Reshaping a minibinder against a putative tRNA methyltransferase

The target is a putative tRNA (cytidine(34)-2'-O)-methyltransferase from a Planctomycetota bacterium: MHLVLVHPEIPNNTGCIGRLAVGLGLPLHLVQPIGFSLEDKYLKRAGLDYWSKVDLRLHENWSACLKSLGATTERLHFFTARGGTSLFDVGFSKDAILVFGGESQGLPAEILDAFPSQRVRIPIKNEIRSLNIADAVCLAAYTALVSAEMPLP

The starting design is a 67-residue minibinder: MLRFFEDLNFEDEENAKELIYAFELMFKRYFKRKNLSPETREFLKEILEEAHELFGDEFPSFKKYLN

Predicted structure:
């Protein structure tokens, strides 16, 4: 199972997600451009002692990320507030690729439009408000691990 | 287990309410699933116990989801 952030903009969120990725034993992929330096103090502060332990995979662009993963359509899951299958109705596999967009714009339309059947929606009460990205990744990753029968040892 | 929940933005009351709601849906969905392995049920229980420890009564104890 893999976590992918496409064009992340806020270093604190990426640091928190990195800490989660270490705790869950999942590789973290970042798709450039990203809105901060990997040496950013807020990123390192949010990652605490764990940032250096992140299995970090940096990609020049989305196409490079797909090729590196050998991704099939069925492995890809694109988290968006704009439609898609409810998170709790998705059957995640052990090799699932969980894809999240940047804080300002979410996932690029060209990515979502290339994989329209693979959109995933997190159910929330307030349709106007989305979750913070680090919170969304936490919920989605735990759900996907449970769904895929991947308990932590 | 990492105490990841401590890094979540629960100071934003509206974000916290939505996150708690979404986790409750997860627990309801998966605790009643008959084909879940014992190992995965234990993992789900651990997630709930951590959530209960941090948020108190907003997440009912694990026992409420037992058959």
């Amino acid at each position: 199972m893999h976590l992918v952030l496409v064009h992340p903009e806020i270093p604190n969120n990426t640091g928190c997600i990195g800490r989660l990725a270490v705790g869950l034993g999942l590789p973290l992929h970042l798709v450039q451009p990203i809105g901060f330096s990997l040496e950013d103090k807020y990123l390192k502060r949010a990652g605490l002692d764990y940032w250096s332990k992140v299995d970090l995979r940096l990609h020049e662009n989305w196409s490079a990320c797909l090729k590196s993963l050998g991704a099939t359509t069925e492995r890809l899951h694109f988290f968006t507030a704009r439609g898609g299958t409810s998170l709790f109705d998705v059957g995640f596999s052990k090799d699932a690729i969980l894809v999240f967009g940047g804080e300002s714009q979410g996932l690029p339309a060209e990515i979502l439009d290339a994989f329209p059947s693979q959109r995933v929606r997190i159910p929330i009460k307030n349709e106007i408000r989305s979750l913070n990205i680090a919170d969304a990744v936490c919920l989605a990753a735990y759900t996907a691990l449970v769904s895929a029968e991947m308990p932590l040892p | 287990m990492l105490r990841f929940f401590e890094d979540l933005n629960f100071e934003d009351e509206e974000n916290a309410k939505e996150l708690i709601y979404a986790f409750e849906l997860m627990f309801k969905r998966y605790f009643k699933r008959k084909n879940l392995s014992p190992e995965t049920r234990e993992f789900l229980k651990e997630i709930l116990e951590e959530a209960h420890e941090l948020f108190g009564d907003e997440f009912p104890s694990f026992k409420k989801y037992l058959n």

The site centres on a target helix bearing Asp135, Leu139, Tyr142 and Val146. Around it lie Phe88, the loop from Ile122 to Asn132, the stretch from Glu149 to Leu152, and a patch including Arg19 and Tyr50. The binder meets this surface with an N-terminal loop, two helices and their connector. All structures and outcomes here are computed rather than measured, with each change judged by how a prediction model rates the interface. Each step modifies the baseline, the best design so far.

Problem: What does D12A/E18D/S37L/L44F do to the starting design?

Solution: It scores far below the baseline, and no reliable pose emerges. Originally, binder Asp12 pairs with target Arg129, Glu18 hydrogen-bonds to the target backbone at Lys125 and Asn126, Ser37 bonds to target Glu149, and Leu44 touches target Val146. Disturbing these together may be too much, but no one substitution can be blamed.

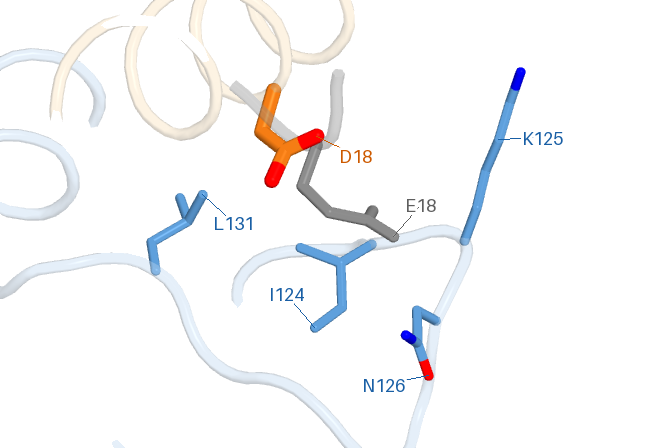
E18D laid onto the earlier pose, with the old side chain gray, the new one orange, and target Ile124, Lys125 and Asn126 blue. Each close-up shows one of several predicted models, with close polar atoms joined by dashes; some don't hold up in repeat predictions, and the text doesn't count them.

Problem: How does the charge reversal D12K fare?

Solution: It lands below the baseline. The binder's loop loses its salt bridge to target Arg129, and lysine finds no lasting partner, plausibly because like charges repel. Binder Asn15 also loses its hydrogen bonds to target Asn132 and Asp135.

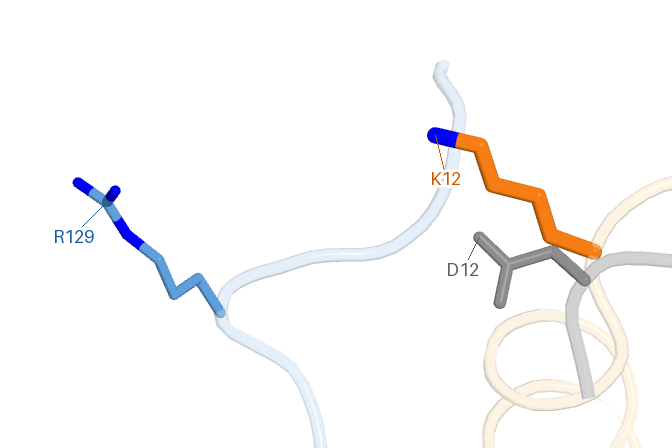
D12K beside target Arg129.

Problem: What happens with Y21L, in the first helix?

Solution: The design scores below the baseline. Tyrosine rests against target Ile124 and Lys125, whereas leucine reaches only Lys125, and binder contacts with target Arg129 disappear too. The broad ring may help seat the helix against this loop.

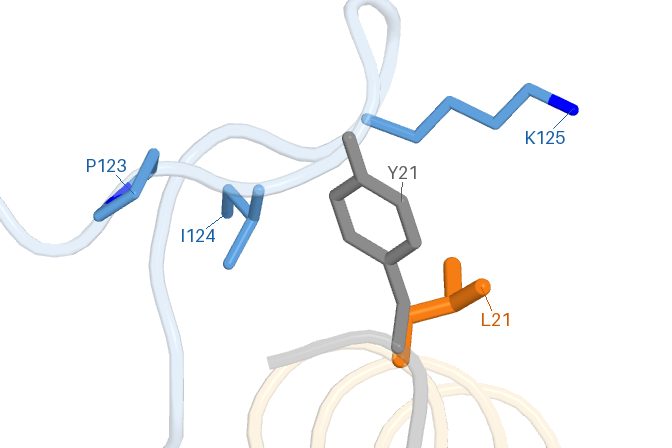
Y21L near target Pro123, Ile124 and Lys125.

Problem: Where does L19K/I47L rank?

Solution: Far below the baseline, without a dependable pose. In the baseline, binder Leu19 lies against target Leu131 and Asp135, and Ile47 against target Tyr142. Burying a charge at position 19 could be costly even beside an aspartate, though the two substitutions are not separated.

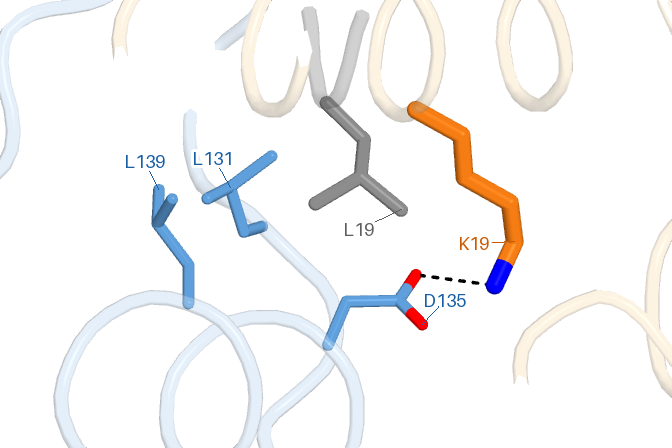
L19K with target Leu131, Asp135 and Leu139.

Problem: What comes of R3F/F43W?

Solution: This pair scores above the baseline and is carried forward. In the binder's loop, Arg3 only grazes target Arg19, while Phe3 settles against target Tyr50. In the second helix, Trp43 keeps phenylalanine's target partners: Tyr142, Leu145, Val146, Pro151 and Leu152. Either the new aromatic contact or fuller coverage of that nonpolar patch could explain the gain, which comes despite losing binder Asp12's salt bridge.

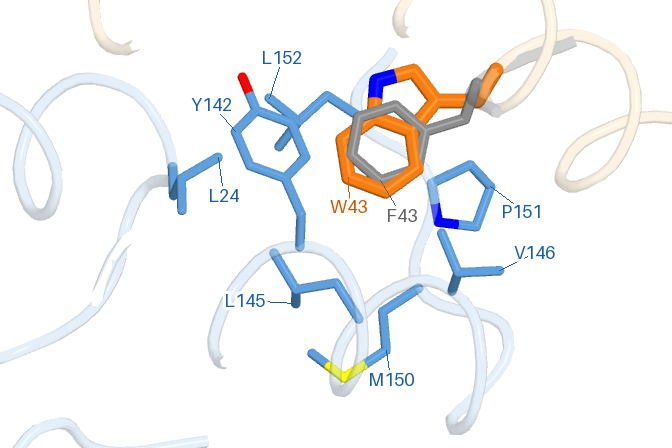
F43W among target Tyr142, Leu145, Val146, Pro151 and Leu152.

Problem: What does L19N do alone?

Solution: It drops the design far below the baseline. Asparagine gains a hydrogen bond to target Asp135 but gives up leucine's contact with Leu131, and binder Ala22 parts from target Leu139. Nonpolar packing here appears to be worth more than the added polar bond.

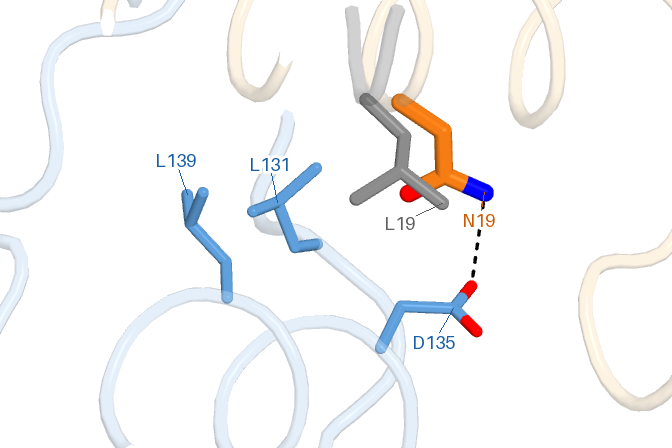
L19N with target Leu131, Asp135 and Leu139.

Problem: How does F3N/N9L/L36V/E39K compare?

Solution: It scores far below the baseline and cannot be placed reliably. The binder loses the ring that meets target Tyr50, along with Asn9, whose backbone bonds to target Asp135. Binder Leu36 and Glu39 make only glancing contacts beforehand. The cause remains unresolved.

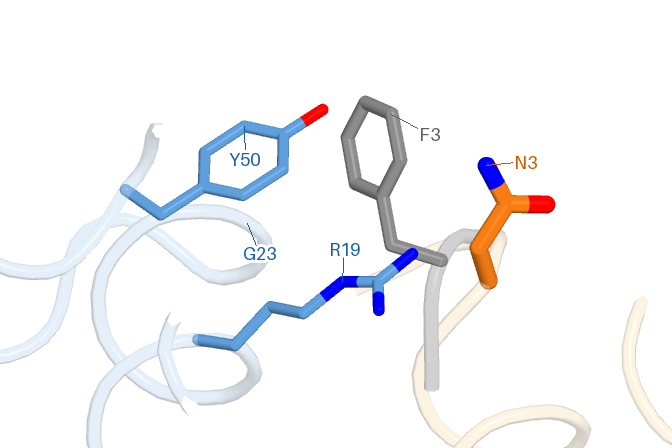
F3N laid onto the earlier pose, near target Arg19, Gly23 and Tyr50.

Problem: What follows from L2I/E18S/L25A/R33L?

Solution: The result is below the baseline. Binder Ser18 lacks glutamate's hydrogen bonds to target Lys125 and Asn126, and Ala25 keeps target Phe88 but loses Pro123. Binder Ile2 only brushes target Tyr142, and Leu33 has no steady partner. The shorter side chains on the first helix may simply lack reach.

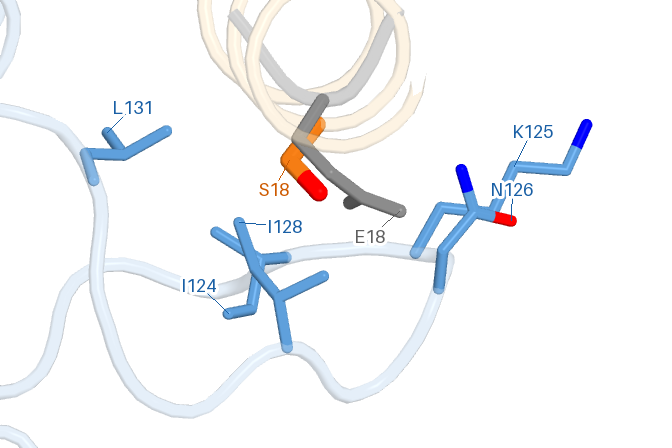
E18S beside target Ile124, Lys125, Asn126 and Ile128.

Problem: What about L8A/E14Q/E18G/Y30V?

Solution: This set falls far below the baseline. Binder Ala8 lets go of target Asp135 and Cys138, Gly18 loses the hydrogen bonds to the target loop, and Val30 keeps target Val146 but not Thr143 or Ser147. Position 14 stays peripheral. Trimming side chains across the interface probably adds up, and glycine may also loosen the helix.

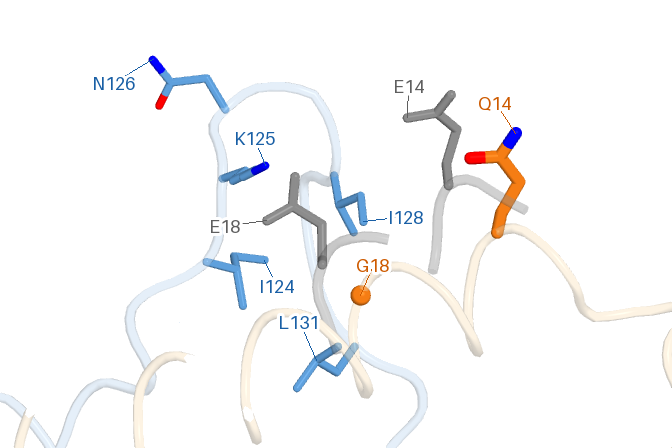
E18G and E14Q near target Ile124, Lys125, Asn126 and Ile128.

Problem: How does the design respond to A22L?

Solution: It scores above the baseline, so Leu22 stays. On the first helix, alanine touches only target Leu139, while leucine also reaches Ile122, Pro123, Ile124 and Leu131. It seems to fill a hydrophobic hollow between the target's loop and helix, outweighing contacts lost by binder Asn15, Tyr21 and Leu25.

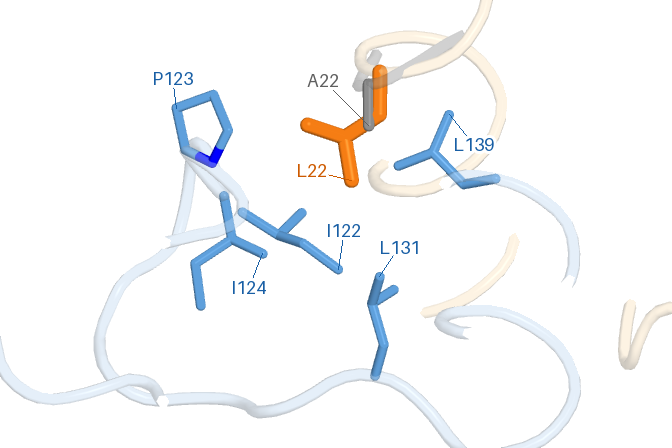
A22L among target Ile122, Pro123, Ile124, Leu131 and Leu139.

Problem: What is the effect of E18Y/L19H?

Solution: The variant ranks far below the baseline. Binder Tyr18 leans on target Ile128 and Leu131 but loses glutamate's bonds to the target backbone. Binder His19 hydrogen-bonds to target Asp135, while Leu8 and Asn9 lose contacts with that residue. This echoes L19N, although position 18 may share responsibility.

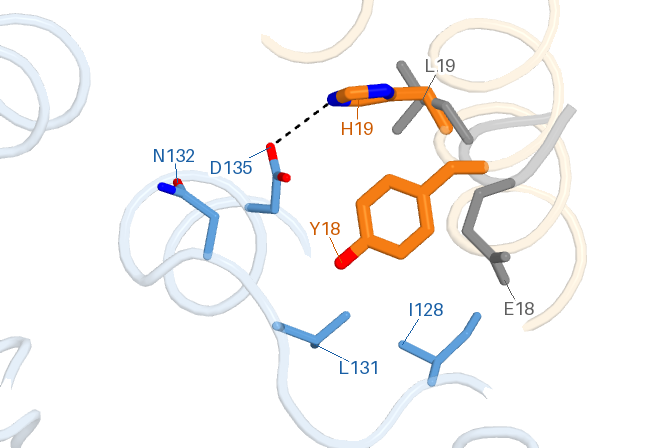
E18Y and L19H, with the old binder laid onto the new pose, near target Ile128, Leu131 and Asp135.

Problem: Where does L8W/L22Y/Y30L/W43F end up?

Solution: Far below the baseline, with no trustworthy pose. All four binder positions touch the target beforehand, including Leu8 at Cys138 and Tyr30 at Val146. Tyrosine may be too bulky or polar for the hollow that Leu22 occupies, but this step cannot isolate that.

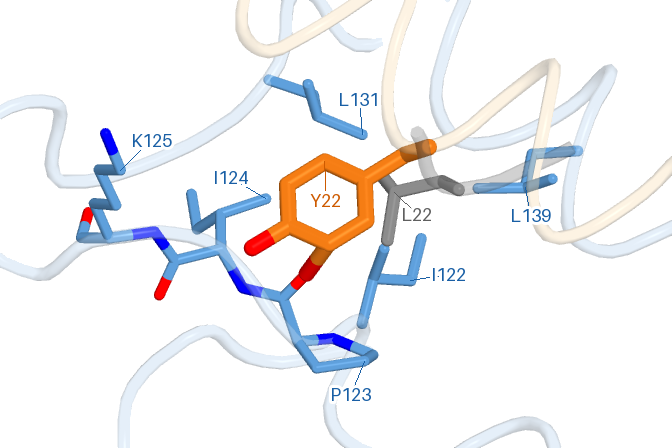
L22Y with target Ile122, Ile124, Leu131 and Leu139.

Problem: What does F4Q/F10V/L25R/R29K bring?

Solution: It scores above the baseline, and all four substitutions are kept. Binder Gln4 retains target Leu20, adds Gly23, Leu24 and Tyr142, and hydrogen-bonds to the Gly23 backbone. Binder Arg25 spans target Phe88 and Pro123, probably using its long hydrocarbon stem, where leucine reaches only Phe88. Binder Lys29 preserves the bond to Phe88's backbone, and Val10 has no regular partner. Binder Phe5 and Asn9 also gain contacts, suggesting a better seated N-terminal loop.

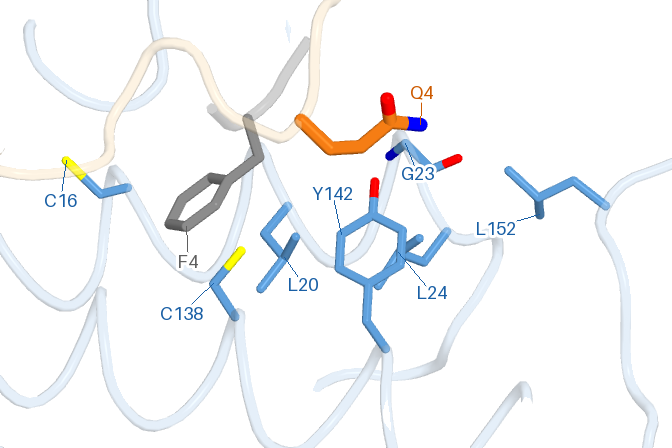
F4Q near target Leu20, Gly23, Leu24 and Tyr142.

Problem: How does L8V/E14Q/L19K/R25T perform?

Solution: It comes in far below the baseline, and its pose is uncertain. Beforehand, binder Leu8 and Leu19 flank target Asp135, Glu14 touches target Arg129, and Arg25 covers target Phe88 and Pro123. Lysine at 19 is again a suspect, though the other changes could contribute.

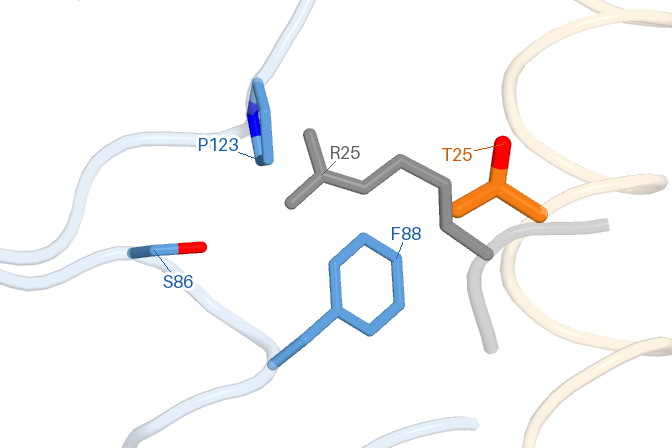
R25T beside target Ser86, Phe88 and Pro123.

Problem: What results from F23H/L36A?

Solution: The pair scores far below the baseline, leaving no convincing pose. In the baseline, binder Phe23 meets target Leu139 and Leu36 meets target Glu149. A polar histidine may suit that leucine poorly, or the shortened connector residue may matter.

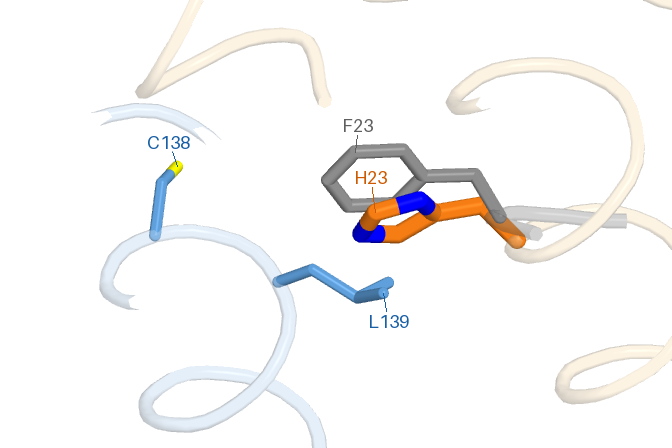
F23H laid onto the earlier pose, beside target Cys138 and Leu139.

Problem: How does L2P/F3S/E18Q/H52K turn out?

Solution: It scores above the baseline and replaces it. Binder Gln18 keeps the backbone bond to target Lys125, loses the one to Asn126, and adds contact with Ile128. Binder Pro2 retains target Tyr50 but leaves Arg19 and Gly23, and binder Gln4 loses its hydrogen bond. Positions 3 and 52 have no stable contact before or after. These contacts do not readily explain the gain.

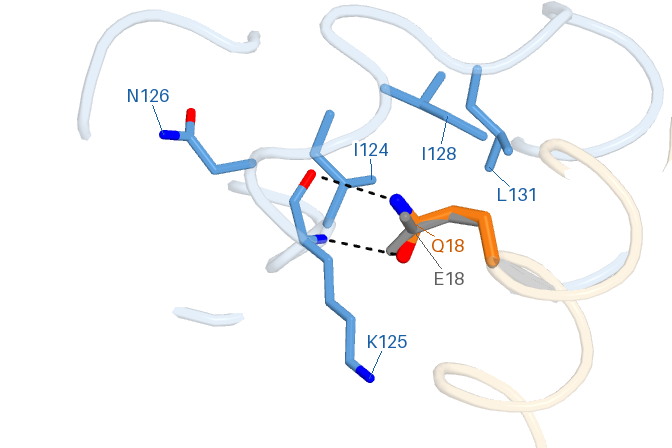
E18Q beside target Ile124, Lys125, Asn126 and Ile128.

That design is the best overall, scoring far above the start with a confidently predicted interface: MPSQFEDLNVEDEENAKQLIYLFERMFKKYFKRKNLSPETREWLKEILEEAKELFGDEFPSFKKYLN

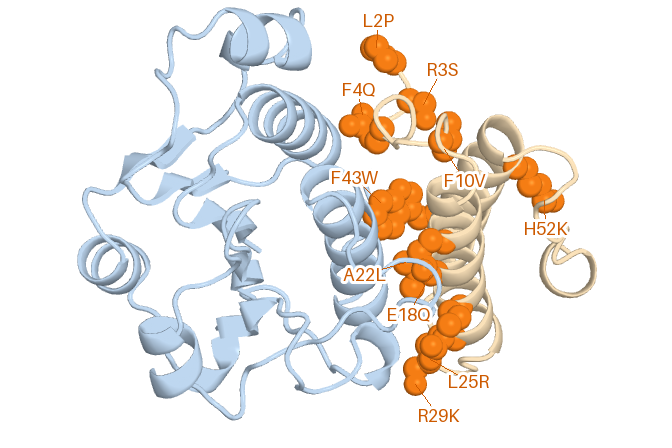
The final complex, with the target pale blue, the binder pale orange, and side chains that differ from the start as orange spheres.

The predictions favor a binder with a nonpolar centre. The clearest evidence is for Leu22, in the hollow around target Ile124, Leu131 and Leu139, and for Leu19 beside target Asp135. Binder Phe23, Met26, Tyr30 and Trp43 extend that surface along the target helix, though their individual contributions are untested.

At the edges, the favored designs keep Tyr21 and a long polar residue, glutamate or glutamine, at binder position 18 against target Lys125. They also place long side chains at 25 and 29 by target Phe88, with Gln4 near target Leu20, and Leu8 and Asn9 at target Asp135. The predictions argue against polar or charged residues at binder position 19 and lysine at 12. More tentatively, since these changes come in groups, they discourage short side chains at 18, tyrosine at 18 or 22, and histidine at 23.